Our target is muconolactone delta-isomerase from Actinomycetes, an enzyme involved in the bacterial breakdown of aromatic compounds. The site on it combines an exposed beta strand, the helical segments beside that strand, and part of a nearby loop.

Here is the target sequence: MEFLVTMTTHVPDGTPPDTVDDVRAREAAHSRELAEQGHLLRLWRPPLQPGEWRTLGLFAATDAEELERVLASMPLRIWRIDEVTPLSPHPNDPAGHSK

The binder is a nanobody, and we start from this design: EVQLVESGGGLVQPGGSLRLSCAASGFSSISSRYIGWVRRAPGKGEELVARIVPLSGNTYYADSVKGRFTISADISKNTAYLQMNSLRVEDTAVYYCARLMVISGLPDLPLIWGQGTLVTVSS

In silico complex, binder last:
């Protein structure tokens, strides 16, 4: 089952820049691991205002409970609020009709 | 494991006030998690009363409680609160604290439930 996740990050005021850089680095490494496991399929940047930190992700998981475990495993989750859109196959999806 | 423990229920007269607490234990901070209350009244289904994500402070309230109830959180105590003012007989229910997944265009999905606390509003 696939899920579109809107991931909005709010770093608390006063967080040292080196701490933010470390969490970003760990997030990037963990995202690669999730991709290798088949859980993270795509990442995108939406249009953003200055100071905004938001990412859209396409995730695969068996259900919402597994998705929550996947999202909770990500280092940035300490500062990130996630909103989930569950997705069903569309009969006109070009990917669903081609191999 | 994650546990949610509610407290603060009881008997109160119409127009009175109660404050519910929901203490989270057994894992990491509630800061970036959706926490809320769902209530069940006799003969009625479940109603999401209020929800907060402490990190951003964003809240939701059911129309039936807007202006009377206030949800808040204390991240340092890993606890969420529901201040219930101007209570009415129809607010009588068992109130459950819950961790929620917010799903676009659908009702919130409770992932973890507390045991519930009874609120009775009666003359």

Residues are numbered sequentially along each chain, not by an antibody scheme. All the structures and binding outcomes here are computed predictions, and none has been measured. In each round we make a mutation in the binder and compare the result with the incumbent, the best design so far.

We begin in CDR3 with L111D. The binder's Leu111 rests against Glu68, on a helix of the target. The result is a large predicted loss, and the nanobody can no longer be placed with confidence. Aspartate probably costs twice, by removing nonpolar surface and by bringing a negative charge up to an acidic residue.

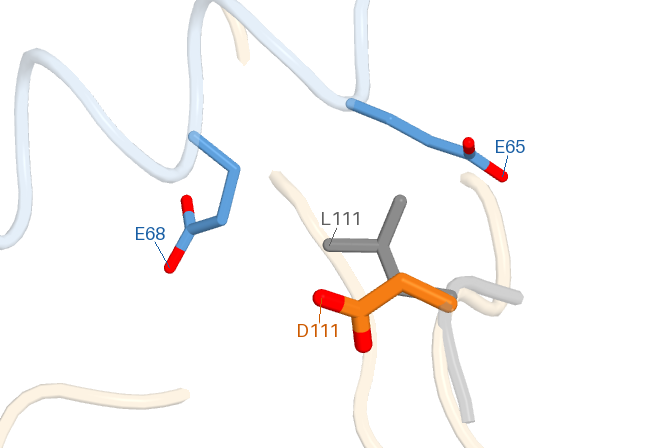
L111D is laid onto the earlier design's pose near target Glu65 and Glu68, with the old side chain gray, the new one orange and target residues blue. These views use one predicted model apiece and draw its polar contacts as dashes; the text goes by what most predictions agree on, which may be fewer bonds.

Next comes M101I, also in CDR3. Met101 reaches across the site, touching the target's Ala64 and Glu68 on the helix and Val84 on the strand. This brings a large predicted loss, with no reliable complex to inspect. Isoleucine is hydrophobic too, but it is shorter and branches next to the backbone, so shape seems to matter here.

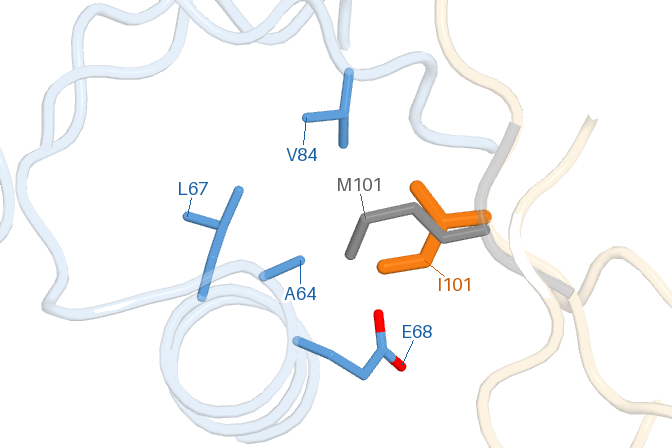
M101I is shown with target Ala64, Leu67, Glu68 and Val84.

With V53K we move to CDR2, where Val53 lies against Ile81 of the target strand. The predicted loss is large, and the binding position becomes uncertain. A likely reason is that a long, charged lysine is costly to bury where two compact hydrocarbon side chains meet.

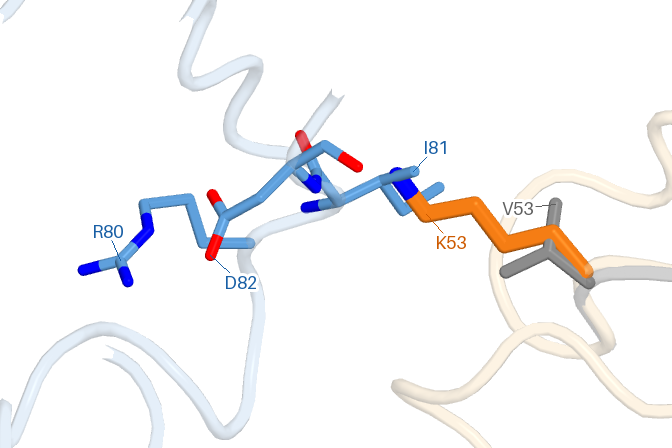
V53K is overlaid on the earlier pose beside target Arg80, Ile81 and Asp82.

L111R returns to the leucine that touches the target's Glu68, this time with a positive charge. We get a large predicted loss and no dependable arrangement of the two chains. Arginine could in principle pair with glutamate, but an opposite charge apparently cannot replace the fit of leucine, which may rest on the nonpolar stem of the glutamate.

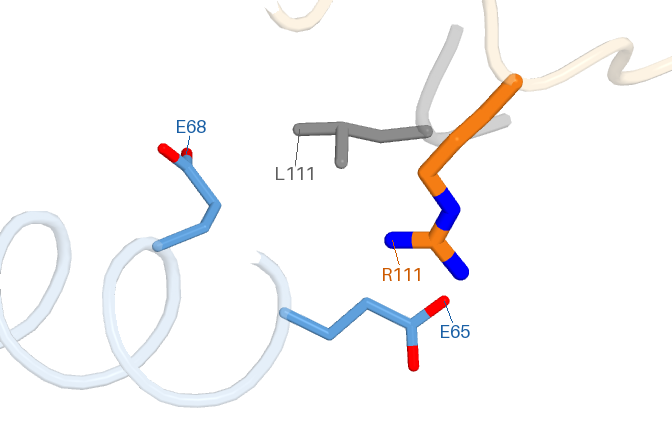
L111R is superimposed on the earlier pose near target Glu65 and Glu68.

Now consider R33K, in CDR1. The binder's Arg33 lies against the target's Arg77, although both are positive. The mutation produces a large predicted loss, leaving the complex poorly defined. Since lysine keeps the charge, the missing ingredient may be arginine's flat guanidinium group, which can stack against another arginine despite the repulsion.

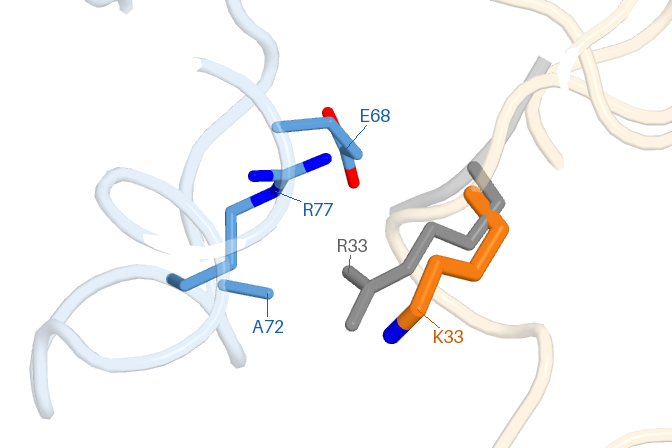
R33K appears with target Glu68, Ala72 and Arg77.

M101S puts a small polar residue where methionine spans the target's Ala64, Glu68 and Val84. The outcome is a large predicted loss, without a trustworthy placement of the binder. Serine presumably leaves the space between helix and strand unfilled.

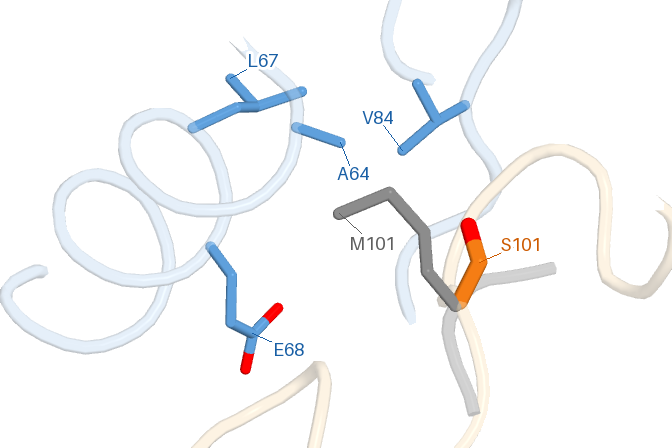
M101S is laid onto the earlier pose among target Ala64, Leu67, Glu68 and Val84.

What about M101V, which offers those same target neighbours a small hydrophobic side chain in place of methionine? It too gives a large predicted loss, and no clear binding mode emerges. Valine is branched like isoleucine and shorter still, so it probably lacks the necessary reach.

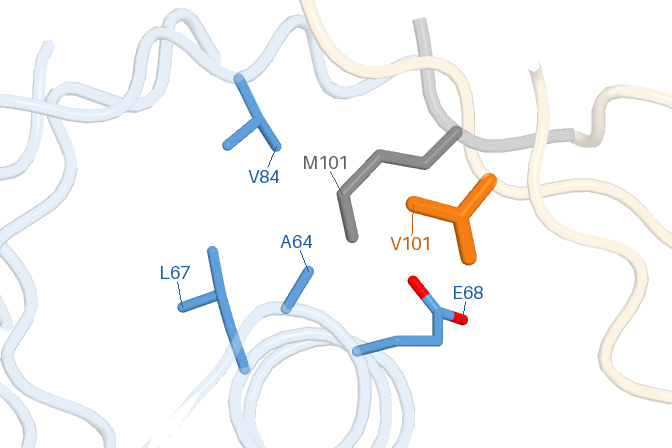
M101V is drawn beside target Ala64, Leu67, Glu68 and Val84.

M101W goes the other way in size, replacing the methionine between the target's helix and strand with a double ring. Again the predicted loss is large, and the docking is unreliable. Tryptophan may be too broad and rigid. Together, the variants here suggest a space suited to a long, slim, flexible side chain.

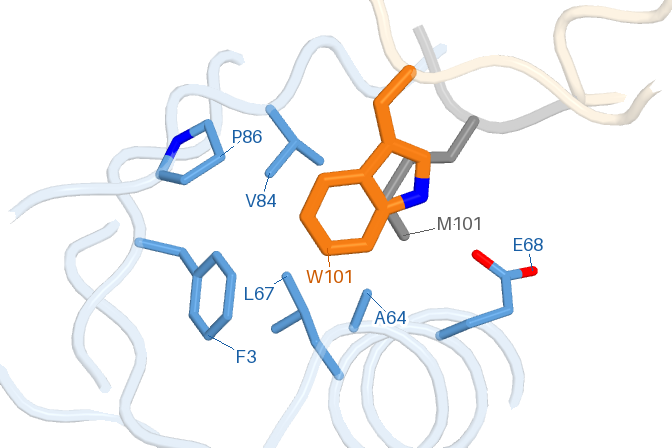
M101W is shown among target Phe3, Ala64, Leu67, Glu68, Val84 and Pro86.

Back in CDR1, S32W replaces a serine that hydrogen bonds to the backbone of the target's Arg77. A large predicted loss follows, with no settled position for the nanobody. Losing the hydroxyl and crowding a close approach are both plausible causes, and this mutation cannot separate them. The starting design is still the incumbent.

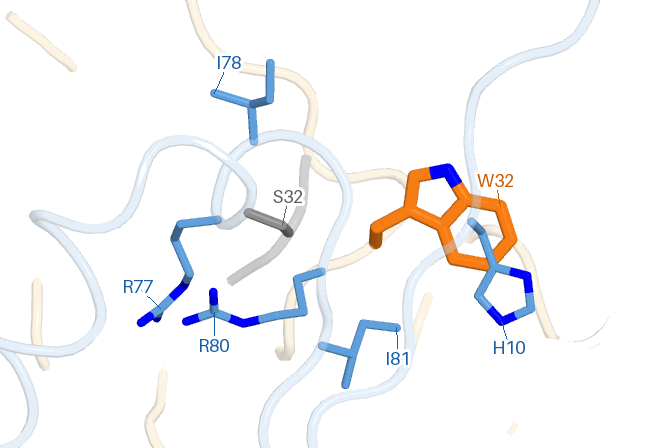
S32W appears with target His10, Arg77, Ile78, Arg80 and Ile81.

S104I changes a CDR3 serine that makes a backbone-to-backbone hydrogen bond with the target's Val84 and also hydrogen bonds to Thr85. This is a predicted gain, and the variant becomes the incumbent. Ile104 keeps the backbone bond, gives up the one to Thr85, and leans against the target's Glu83. Elsewhere in the binder, Tyr34 gains a hydrogen bond to Glu83, Val102 touches that same glutamate, and Met101 reaches the target's Leu67. The isoleucine may help the whole loop sit more snugly along the strand.

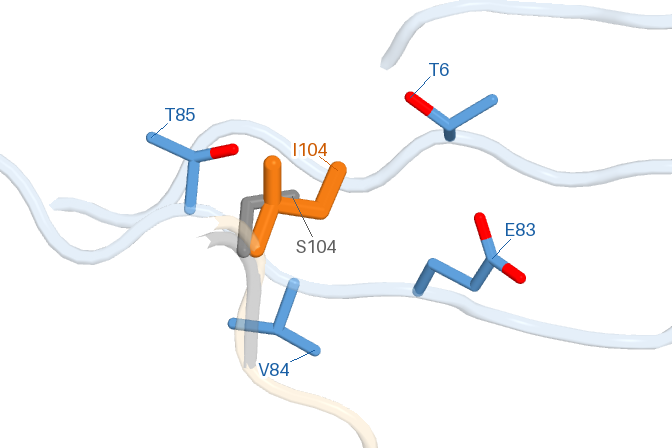
S104I is shown with target Thr6, Glu83, Val84 and Thr85.

On that background comes L109K, at a CDR3 leucine that only grazes the target's Ala64. The predicted loss is large, so leucine stays. Yet Lys109 makes fuller contact with Ala64 and forms a salt bridge with the target's Glu65, while the binder's Ile103 loses touch with Val84 on the strand. The loop may be pulled out of position, though the contacts do not fully explain a loss this big.

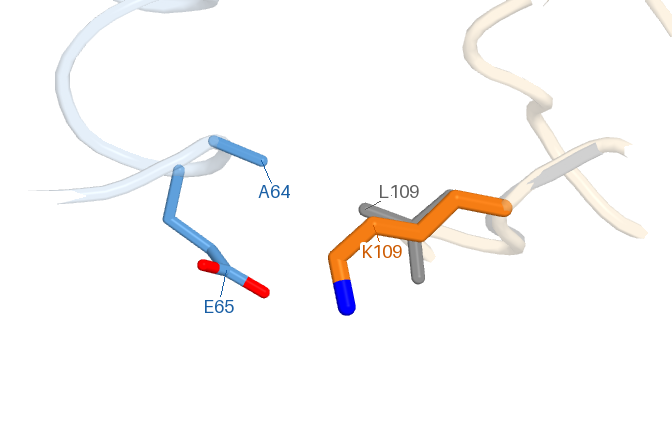
L109K is drawn beside target Ala64 and Glu65.

I104W enlarges the isoleucine that lies on the target's Glu83 and bonds through its backbone to Val84. We see a large predicted loss, and the complex is no longer confidently modelled. The bulky ring may keep the two backbones from coming close enough to pair.

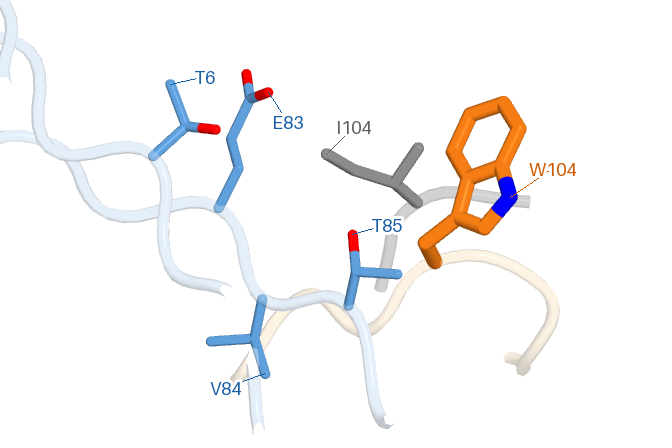
I104W appears with target Thr6, Glu83, Val84 and Thr85.

In CDR2, S56A removes the hydroxyl from a serine that just brushes the target's His10 and Ile81. The round yields a predicted gain, so Ala56 joins Ile104 in the incumbent. The alanine now sits against His10. A plain methyl group probably settles beside that ring more easily than a hydroxyl, which needs water or a hydrogen-bonding partner.

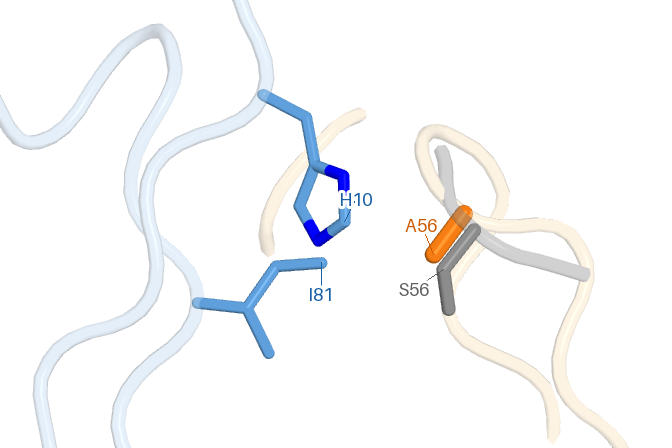
S56A is shown next to target His10 and Ile81.

L111K places a flexible, positive side chain where leucine meets the target's Glu68. It comes out as a large predicted loss, with the binder's placement in doubt. As with aspartate and arginine, charge appears to be a poor substitute for the way leucine fits.

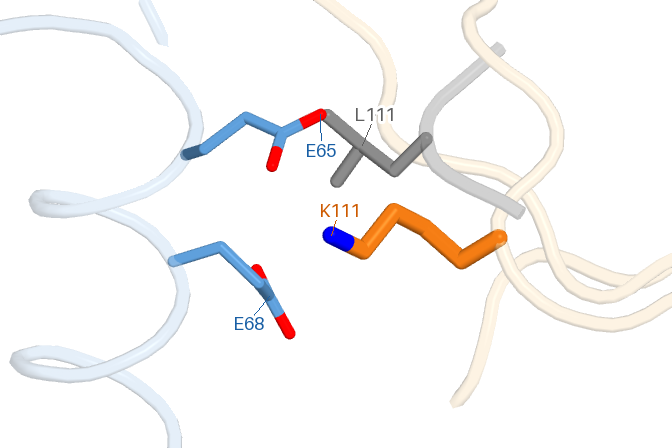
L111K is drawn with target Glu65 and Glu68.

L111I exchanges the same leucine, still against the target's Glu68, for its isomer. Even this causes a large predicted loss, and Leu111 is retained. Ile111 keeps the contact with Glu68, and over in CDR1, Ser32 gains a hydrogen bond to the backbone of the target's Ile78 and a contact with Trp79. These contacts do not explain the result. Taken with the charged variants, it suggests that leucine's particular shape matters.

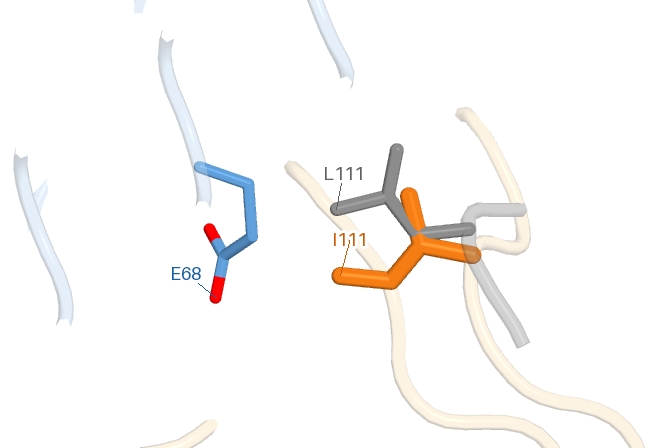
L111I is shown against target Glu68.

I104T keeps a branched side chain but adds a hydroxyl, where isoleucine touches the target's Glu83 and pairs with the Val84 backbone. The result is a predicted loss, though a milder one than with tryptophan. Thr104 preserves the backbone bond and recovers the hydrogen bond to Thr85 that serine makes, but drops the Glu83 contact. The binder's Met101 and Ile103 also lose their respective contacts with the target's Leu67 and Val84. Nonpolar packing here seems worth more than the extra hydrogen bond.

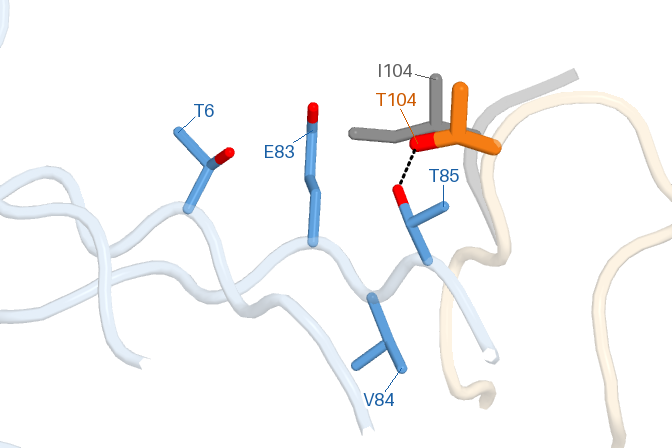
I104T appears beside target Thr6, Glu83, Val84 and Thr85.

Y34L takes us to CDR1, where Tyr34 lies against the target's Ile81 and Glu83 and hydrogen bonds to the latter. The mutation brings a large predicted loss. Leu34 makes no consistent contact with the target. The binder's Leu55 trades the target's His10 for Pro12, and Ser32 picks up the target's Ile78, which hints at a shifted interface. Leucine likely falls short because it has neither tyrosine's reach nor its hydroxyl.

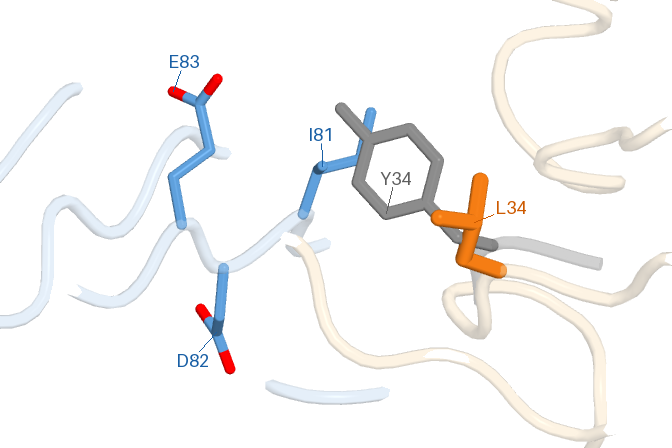
Y34L is shown with target Ile81, Asp82 and Glu83.

I103F introduces an aromatic ring into CDR3, where Ile103 contacts the target's Val84 and Pro86. Here we get a predicted gain, and Phe103 is carried forward with Ala56 and Ile104. The ring touches the same target residues, while the binder's Leu106 now reaches Pro86 too, and Val102 loses its contact with the target's Glu83. A broad, flat side chain may cover this nonpolar patch better, since aromatic rings often sit well against proline.

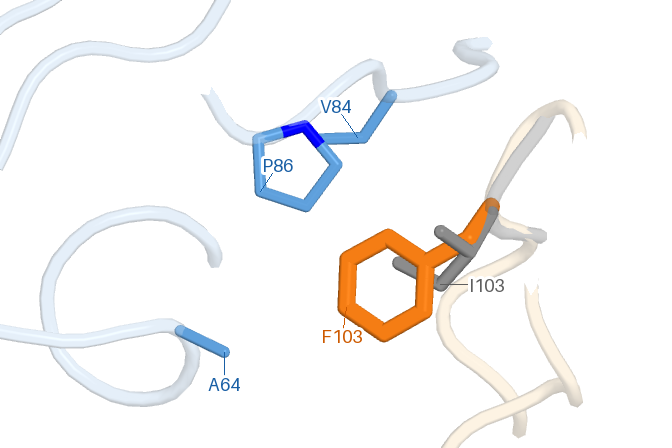
I103F is drawn with target Ala64, Val84 and Pro86.

I104F makes the same substitution one residue along, at the isoleucine that meets the target's Glu83 and bonds to the Val84 backbone. This time there is a large predicted loss, and the incumbent stands. Phe104 keeps both interactions and adds a contact with the target's Thr6, but the binder's Ala56 parts from His10 in the target loop. As with tryptophan, the ring may be too bulky, and making room for it could tilt CDR2 away.

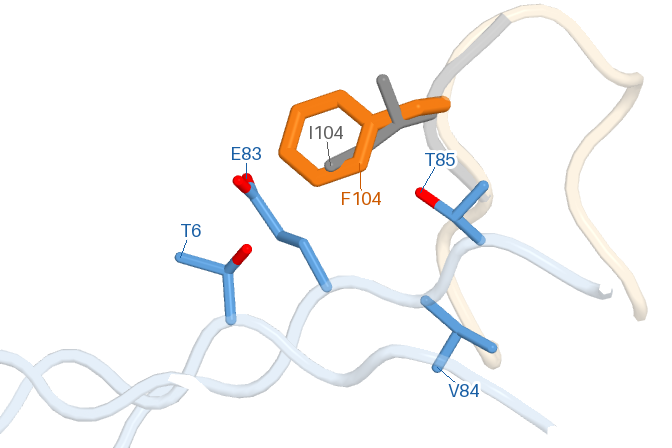
I104F is shown among target Thr6, Glu83, Val84 and Thr85.

The highest-ranked design in the series is therefore S56A+I103F+S104I, a large predicted gain over the start, with a confidently modelled interface.

Its sequence is: EVQLVESGGGLVQPGGSLRLSCAASGFSSISSRYIGWVRRAPGKGEELVARIVPLAGNTYYADSVKGRFTISADISKNTAYLQMNSLRVEDTAVYYCARLMVFIGLPDLPLIWGQGTLVTVSS

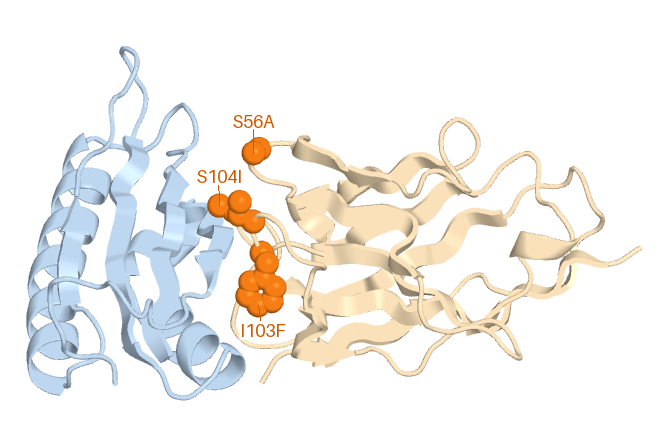
The whole final complex is shown with the target pale blue, the binder pale orange, and the side chains that differ from the start as orange spheres.

So what does this target want from a binder? The predictions favor a CDR3 that runs along the target strand, with the backbones of binder residues 102 and 104 hydrogen bonded to Val84. Around that pairing they favor nonpolar side chains of specific shapes: slender methionine at 101 between helix and strand, phenylalanine at 103 over the target's Val84 and Pro86, isoleucine at 104 against Glu83, and leucine at 111 against Glu68.

In the other loops, the favored design covers the target's Ile81 and His10 with a nonpolar cluster of Val53, Leu55 and Ala56, although Leu55 itself is never varied. It keeps Tyr34 to reach the target's Glu83, and both a small Ser32 and a flat-ended Arg33 at the target's Arg77.

The predictions disfavor new charges at binder positions 53, 109 and 111, large rings at 32, 101 and 104, and shorter side chains at 34 and 101. They also argue for caution with conservative swaps at 33 and 111. Although this site carries several glutamates, it appears to reward a close fit more than an added salt bridge or hydrogen bond.